# Shaping a minibinder against an IS150 InsJ-like domain

A tryptophan sits on one helix of this target, offering a broad ring to pack against and a nitrogen that can donate a hydrogen bond. The target is a bacterial insertion element IS150 protein InsJ-like helix-turn-helix domain-containing protein, and its partner is a 93-residue minibinder. Every structure and outcome here comes from computation, not experiment.

The target: MDTKSQRDITRKLKVLNYAVEHRNVAKTCRHFSIARETFYRWKRAYLAKGELGLIDSRPCPENPALRVSKEFEEKIIHLRTTYHFGPLKISWYLKKFLDINVSRTGCYGVLKCTSSDLI

The starting binder: SWSVIADPVGYDEDGEESPRRLILPLASEEEAEALATVFASDEMEGDEEAEAAMARIEQNPKLAANMDRFMQFFMENFGPGTDVDTDVYVVQN

Here is the predicted structure of the unmutated complex.
């Protein structure tokens, strides 16, 4: 395990432990300046895989097969950051209200390649 | 009869939550639980329950209309720059 992975684990554990101690996720996210989505992603990964789930080891593929226009990317990010919608709800919205067919996987790819904080 | 309640929280840290909640009446507990599962989920990797619930919603026009109502409710009531989370309840009437 390299030094970067250890720092990731240590930092993220501080955040999760702070939330347990204070029993307040929103306060924790403000204190550490992270998105709520990021906190829950770390919590789920930790519960599933322990410390190994906290390592940032996923390469973000270049988005060649999922190219969406700039305006659609901005809408996907807006729905995630404002309403905390995940890829299923975002995909539903795009199809139903904008008549745009972007799959759940496409929406996830936009979030992942835009910022790891959004997944 | 059953209902799903979506109760928005956040942005205002004072906890002075106004009565702007969405109430969706439904005929059965299964219908209410399907909507509540999707409304409450972050839908990230490995959420098999949310995926199954969404498939059921897609197959039922009444549930699909309620999904549309959920999305319209948030967009009508919370504009850009907000940060809104949702508490979700299933209740029997």
């Amino acid at each position: 395990m390299d030094t970067k992975s250890q720092r990731d684990i240590t930092r993220k554990l501080k955040v999760l432990n702070y939330a347990v101690e204070h029993r307040n996720v929103a306060k924790t996210c403000r204190h550490f300046s992270i998105a709520r989505e990021t906190f829950y992603r770390w919590k789920r990964a930790y519960l599933a895989k322990g410390e190994l789930g906290l390592i940032d080891s996923r390469p973000c593929p270049e988005n060649p097969a999922l190219r969406v226009s700039k305006e659609f990317e901005e809408k996907i990010i807006h729905l995630r950051t404002t309403y905390h919608f995940g890829p299923l709800k975002i995909s539903w919205y795009l199809k139903k209200f904008l008549d745009i067919n972007v799959s759940r996987t496409g929406c996830y790819g936009v979030l992942k390649c835009t910022s790891s904080d959004l997944i | 009869s059953w209902s799903v309640i979506a109760d928005p929280v956040g942005y205002d840290e004072d906890g002075e939550e106004s009565p702007r909640r969405l109430i969706l009446p439904l005929a059965s507990e299964e219908e209410a639980e399907a909507l509540a599962t999707v409304f409450a989920s972050d839908e990230m990797e490995g959420d098999e329950e949310a995926e199954a619930a969404m498939a059921r919603i897609e197959q039922n026009p009444k549930l699909a209309a309620n999904m549309d109502r959920f999305m319209q409710f948030f967009m009508e009531n919370f504009g850009p720059g907000t940060d809104v989370d949702t508490d979700v309840y299933v209740v029997q009437n």

That tryptophan is W92. Substituted residues always belong to the binder, and the residues they touch belong to the target. Each round is compared with the working design, the best so far.

## 1. V38L, E51Q, A64E, F70M

V38 and F70 rest on the target's K89, with F70 also on F85. E51 forms a salt bridge with R104, and A64 touches W92. Which way does predicted binding move?

Neither way. The pose shifts, L38 adds packing on L88, and Q51 lies against L88 and R104 without the bridge. E64 only grazes the target and M70 loses steady contact, so gains and losses may cancel.

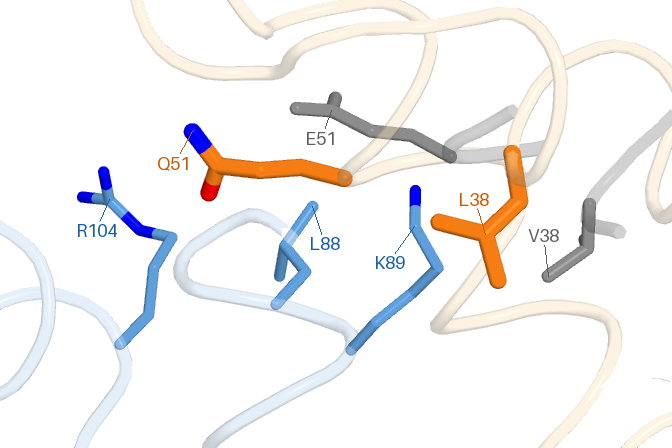
V38L and E51Q near L88, K89 and R104, with old side chains gray, new ones orange and target residues blue. Here and below, any dashes link polar atoms that lie close in one sampled model; the discussion ignores those that don't recur across predictions.

## 2. E43H, E51I, D68P, T82H

Loop residue E43 hydrogen-bonds to the backbone of the target's L88 and K89 and pairs with K89's charge. E51 bridges to R104, D68 bonds to W92 and K96, and binder T82 skims the surface. Is this variant predicted to bind more tightly?

No, it is essentially unchanged. Those polar bonds disappear, but the binder's E13, D14 and E16 find the target's N24, K27 and R30, perhaps compensating.

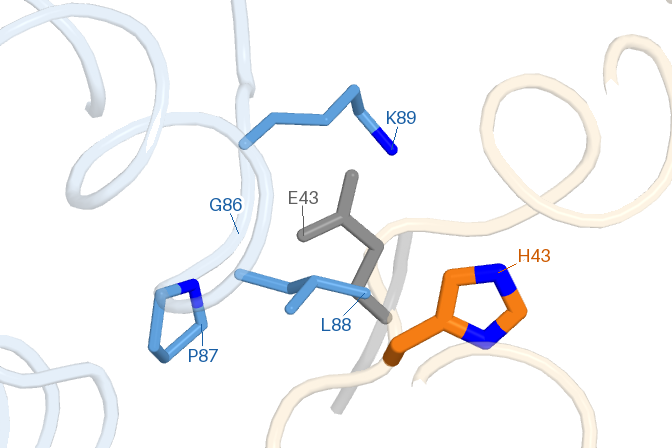
E43H beside the target's G86, P87, L88 and K89.

## 3. S41W, M44W, D68Y, F78Y

S41 and F78 make backbone hydrogen bonds to the target's K89 and Y83. M44 nestles among R44, P87, Y108 and I119, while D68 holds W92 and K96. Would these substitutions mature affinity?

No, predicted affinity erodes sharply. The pose shifts, W41 moves to Y40, and W44 trades methionine's packing for a backbone bond to R104. Both tyrosines lose their predecessors' polar bonds. The added bulk may be too much for the original fit.

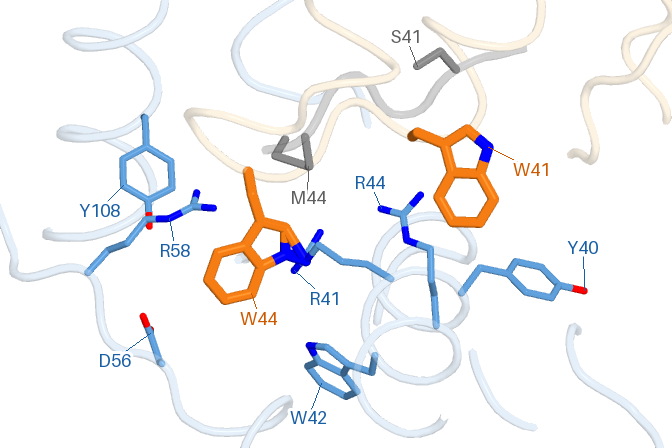
M44W and S41W, with target residues including Y40, R44 and Y108.

## 4. D42L, M54F, E58I, D83H

D42 and D83 pair with the target's R44 and R36. On helix 2, M54 and E58 lean on W92, with M54 also touching L88. What happens to predicted affinity?

It drops steeply, and no reliable pose emerges. Removing two acids that faced arginines could be responsible, as could crowding at W92.

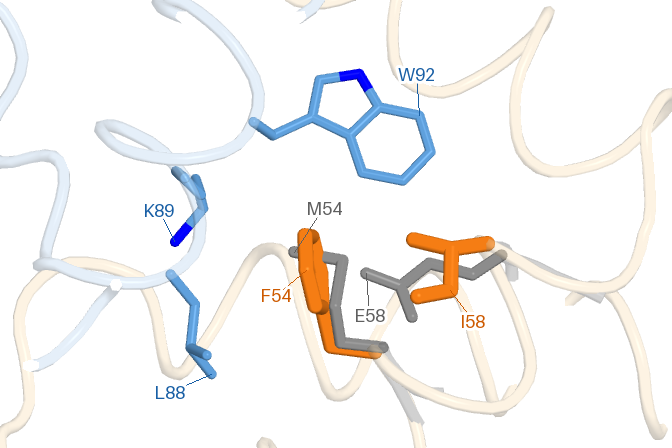
M54F and E58I overlaid on the earlier pose, near L88, K89 and W92.

## 5. S41T, M44F, M67I

S41 bonds to the target's K89, M44 lies by P87 and Y108, and M67 on helix 3 covers part of W92. Are these substitutions likely to hurt?

Yes, predicted binding suffers badly, and the binder cannot be placed with confidence. Methionine is unbranched and flexible, so a ring or a branched chain may fit poorly despite being just as greasy.

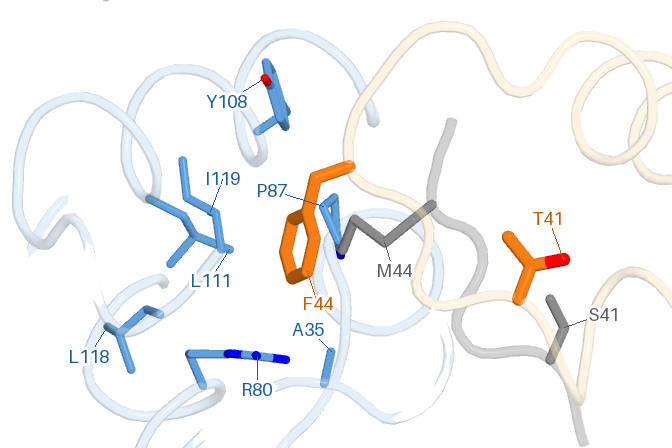
M44F and S41T, with target residues including P87, Y108 and I119.

## 6. E13V, F39A, E43I, E51D

E13 and F39 only brush the target's R30 and K89. E43 bonds to L88 and K89, and E51 to R104. True or false: the model favors this variant.

False; predicted binding is weaker. D51 keeps its bridge and A39 gains a backbone bond to K89, but I43 lies on P87 and I119 in a shifted pose. Isoleucine cannot replace glutamate's hydrogen bonds, though round 2 lost them at no net cost, so that explanation is partial.

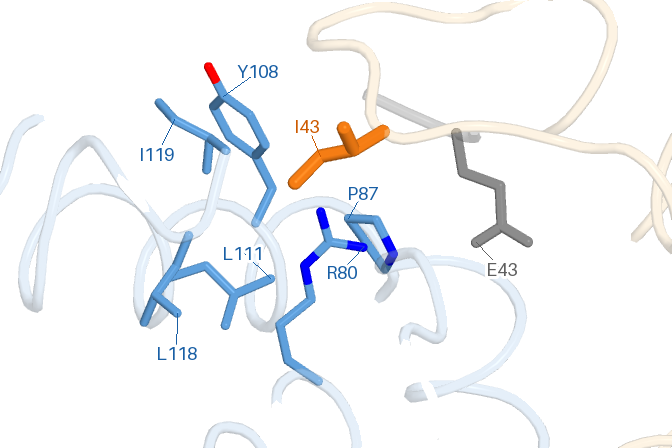
E43I near P87, Y108 and I119, with the old binder overlaid on the new pose.

## 7. E43V, D68E, F70L, G79E

E43 grips the target's L88 and K89, D68 bonds to W92 and K96, F70 lies on F85 and K89, and G79 grazes the target's T82. In which direction does predicted binding go?

Downward. The pose shifts, V43 scarcely reaches P87, and L70 and E79 have no steady partners. E68 packs on W92 and F97 without the polar bonds, which suggests that keeping a charge does not preserve its geometry.

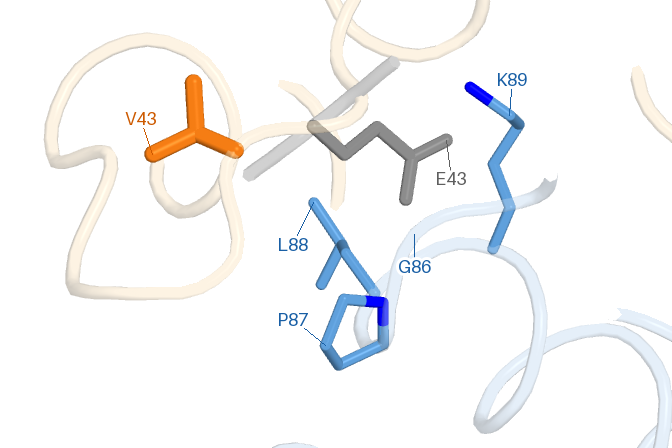
E43V beside the target's G86, P87, L88 and K89.

## 8. E13K, D42E, M71F, M75F

E13 lies near the target's R30, and D42 pairs with R44. M71 sits among F85, K89, W92, Y93 and F97, with M75 on Y83 and Y93. Should we expect tighter binding?

No; the prediction is far weaker, with no dependable pose. Two new rings a helical turn apart might crowd each other, or K13 might repel R30.

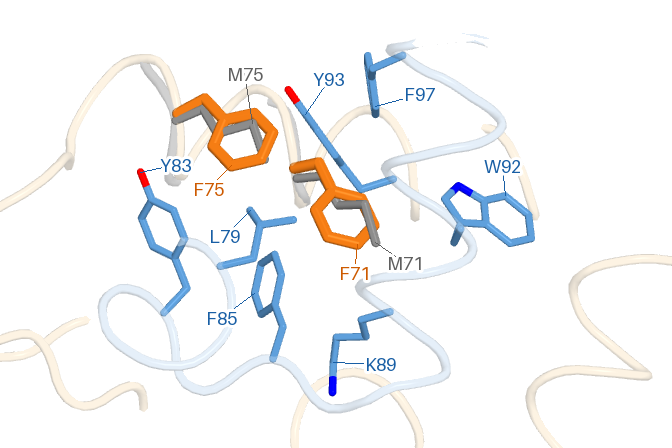
M71F and M75F overlaid on the earlier pose, among Y83, F85, W92, Y93 and F97.

## 9. E13R, E58K, A64V, M71H

E13 brushes the target's R30, E58 and A64 flank W92, and M71 fills the aromatic patch. Would this count as affinity maturation?

No, predicted affinity falls heavily and the pose is unresolved. Polar histidine may suit that oily patch poorly, and two charge reversals make the binder less complementary to a basic target.

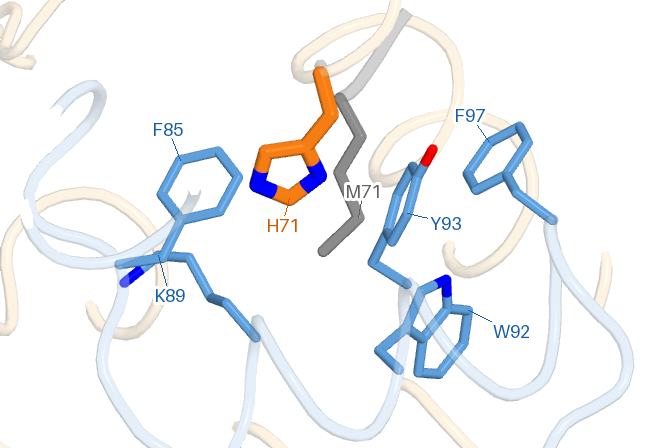
M71H overlaid on the earlier pose, among F85, K89, W92, Y93 and F97.

## 10. F39I, M44L, M67A

F39 lightly touches the target's K89, M44 rests by P87 and Y108, and M67 meets W92. What do these do to modelled affinity?

They lower it greatly, leaving no trustworthy pose. Alanine probably falls short of W92, and leucine may have the wrong shape at 44. As in round 5, both methionines change together, so we cannot apportion the loss.

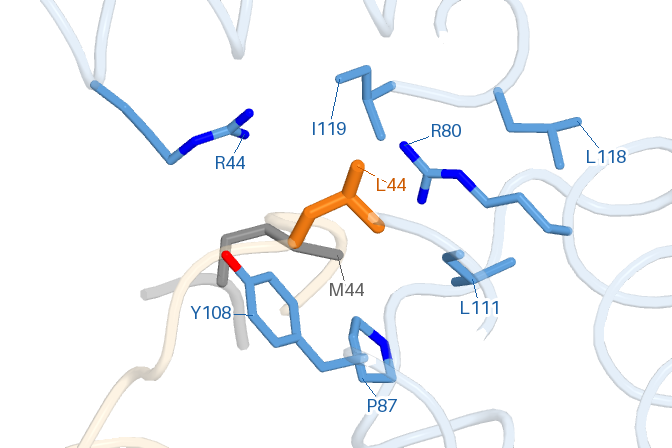
M44L, with target residues including R44, P87, Y108 and I119.

## 11. F39L, D42E, D68N, F74M

F39 skims the target's K89, D42 pairs with R44, D68 bonds to W92 and K96, and F74 lies on Y83. Is the interaction likely to suffer?

No, these are predicted to help, and all four enter the working design. L39 makes a backbone bond to K89, while the longer E42 gains one to R80 and packs on H84. N68 keeps the W92 hydrogen bond, M74 stays on Y83, and M75 now reaches L79. Salt bridges to R44, K89 and K96 are lost, so better fit may outweigh charge pairing here, though no single substitution can be credited.

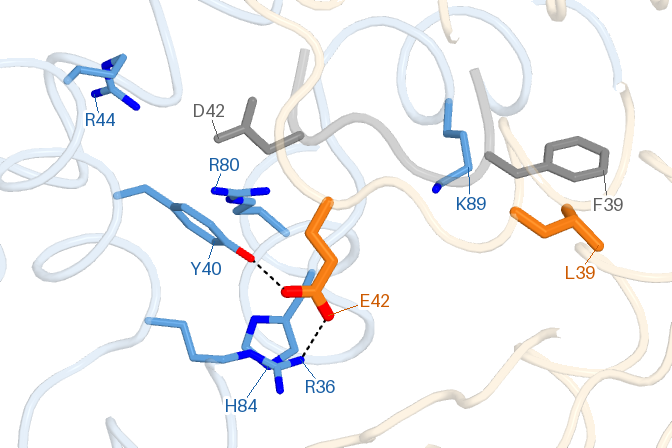
D42E and F39L, with target residues including R44, R80, H84 and K89.

## 12. E42Y, M44V, M67I, P80I

E42 holds the target's R80 and H84, M44 now rests on P87, M67 meets W92, and P80 grazes H78. True or false: these are predicted to favor binding.

False; the model strongly disfavors them. In a shifted pose, Y42 packs on H84 and F85 but loses the R80 bond, and V44 has no steady partner. I67 still touches W92 and I80 packs on H78, which points tentatively to the changes at 42 and 44.

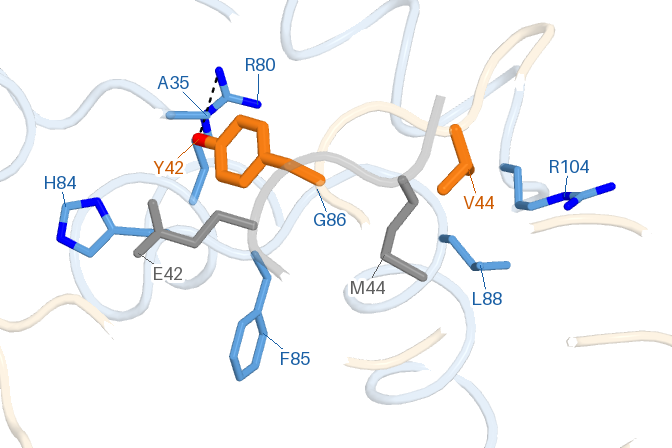
E42Y and M44V, with target residues including R80, H84 and F85.

## 13. E42D, M74L, M75P, P80E

E42 engages the target's R80 and H84, and M74 lies on Y83. M75 spans L79, Y83 and Y93, while P80 brushes H78. Does predicted binding rise or fall?

It stays level. D42 and P75 barely reach the target and E80 has no steady contact, but L74 adds F85 and E43 regains its bridge to K89. These may balance, although the contacts do not explain why proline is tolerated in helix 3.

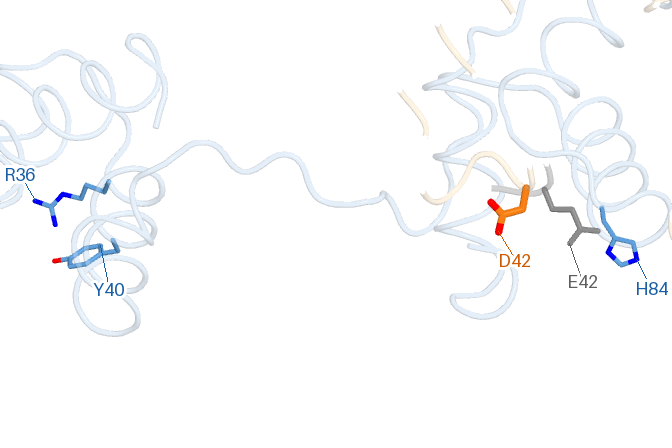
E42D with the target's R36, Y40 and H84.

## 14. E43F, M67W, T82L

E43 has no steady contact in this model of the working design, M67 meets the target's W92, and binder T82 grazes target T82. Is the variant predicted to bind more tightly?

No, much more weakly, and without a credible pose. Tryptophan may be too large at 67, and phenylalanine cannot make the polar bonds available to glutamate at 43.

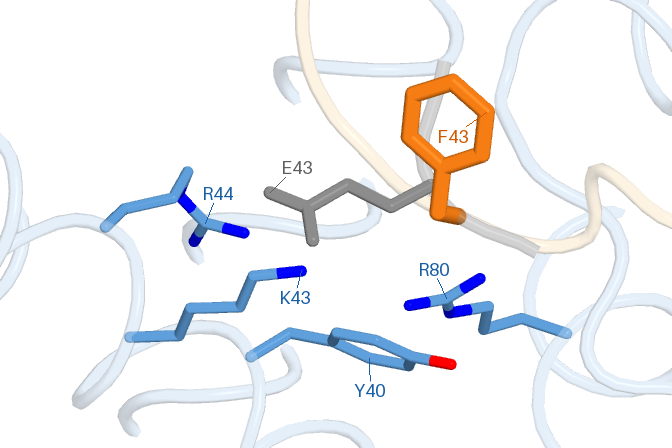
E43F overlaid on the earlier pose, near Y40, K43, R44 and R80.

## 15. L39F, E42D, M75F

L39 and E42 make backbone bonds to the target's K89 and R80, and M75 lies across L79, Y83 and Y93. Would these mature affinity?

No, predicted affinity stays flat. F75 extends its packing to F85 and F97, and E43 bridges to K89, but F39 loses its bond and D42 keeps R80 without H84. The roomier aromatic contact may simply offset those losses.

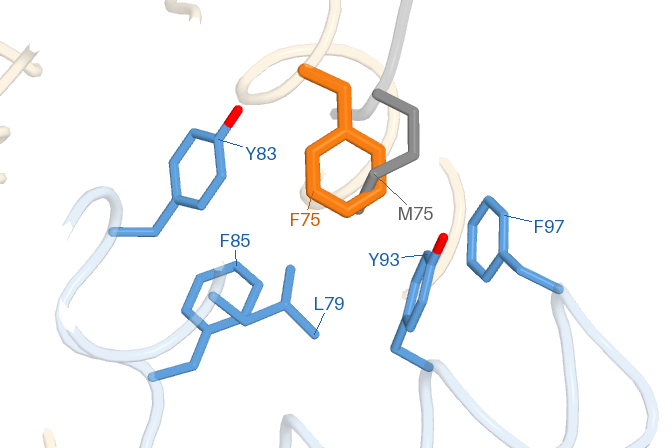
M75F among the target's L79, Y83, F85, Y93 and F97.

## 16. Y11R, E42M, M74E, M75W

Y11 has no steady partner, E42 holds the target's R80 and H84, and M74 and M75 share Y83. What becomes of predicted affinity?

It plunges, and no convincing pose remains. A charge at 74 and a very large ring at 75 may both disturb the hydrophobic face of helix 3.

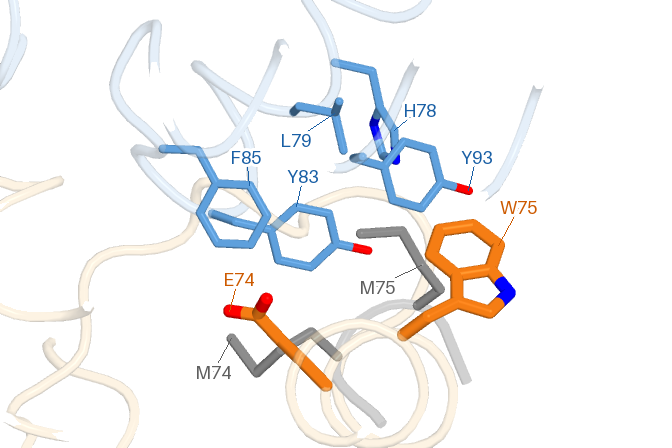
M75W and M74E overlaid on the earlier pose, near L79, Y83, F85 and Y93.

## 17. E45P, E58R, M71F

E45 just reaches the target's Y108, E58 leans on W92, and M71 occupies the aromatic patch. Are these likely to hurt?

No, they are predicted to help, and all three join the working design. P45 packs on I119 and may stiffen its loop, while R58 stays against W92. F71 keeps methionine's partners, plausibly fitting their rings better, and E43 bridges to K89. The credit is shared, but M71F alone seems an unlikely cause of the loss in round 8.

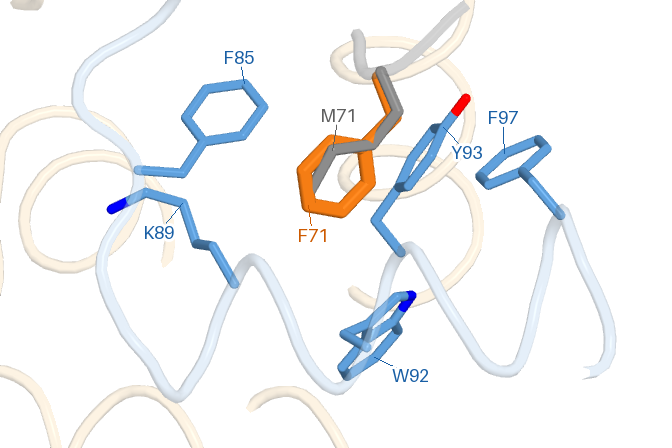
M71F among the target's F85, K89, W92, Y93 and F97.

## 18. E43D, E51Q, M67R

E43 now bonds to the backbone of the target's G86, L88 and K89 and pairs with K89's charge. E51 bridges to R104, and M67 meets W92. True or false: predicted binding benefits.

False; it deteriorates severely, with no secure pose. Since E51Q appeared in round 1 without net harm, the likelier causes are aspartate's shorter reach and a charge at 67.

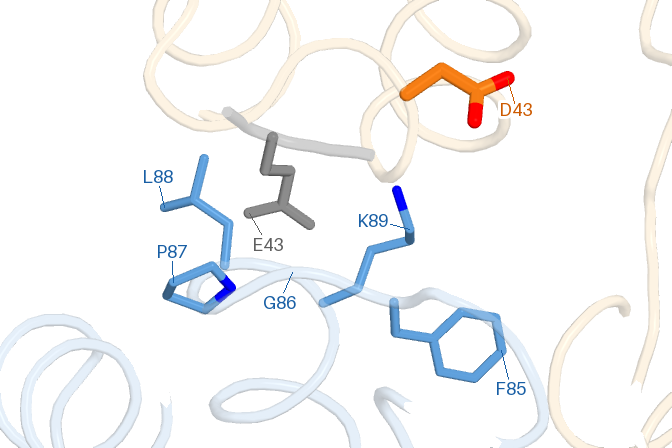
E43D overlaid on the earlier pose, beside G86, P87, L88 and K89.

## What this target wants

The best design comes from round 17 and carries F39L, D42E, E45P, E58R, D68N, M71F and F74M. It has a confidently modelled interface and is predicted to bind far better than the start.

Its sequence: SWSVIADPVGYDEDGEESPRRLILPLASEEEAEALATVLASEEMPGDEEAEAAMARIRQNPKLAANMNRFFQFMMENFGPGTDVDTDVYVVQN

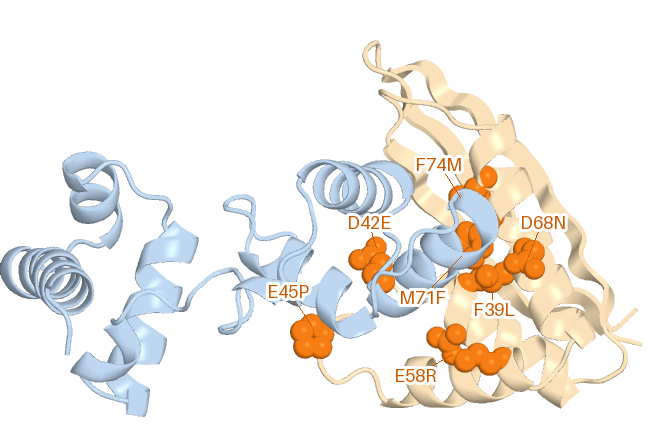
The final complex, with the target pale blue, the binder pale orange and changed side chains as orange spheres.

The predictions favor a largely hydrophobic surface against the target's aromatic patch. Binder M54, I57, R58, A64 and M67 surround W92, and N68 hydrogen-bonds to it. F71 sits among F85, W92, Y93 and F97, while the flexible M74 and M75 cover Y83.

They also favor a polar loop, with E43 capping the target's backbone from G86 to K89 and E42 meeting R80 and H84. Beside them, M44 and P45 rest on I119. Backbone bonds from V38 and S41 to K89, and from F78 and V84 to Y83 and T82, secure the edges. E51 pairs with R104, though that bridge appears replaceable.

The predictions argue against replacing M44 or M67, making position 43 hydrophobic or shorter, and putting histidine at 71 or a charge at 74. Each of these was tried alongside other substitutions, so they are patterns to test one at a time.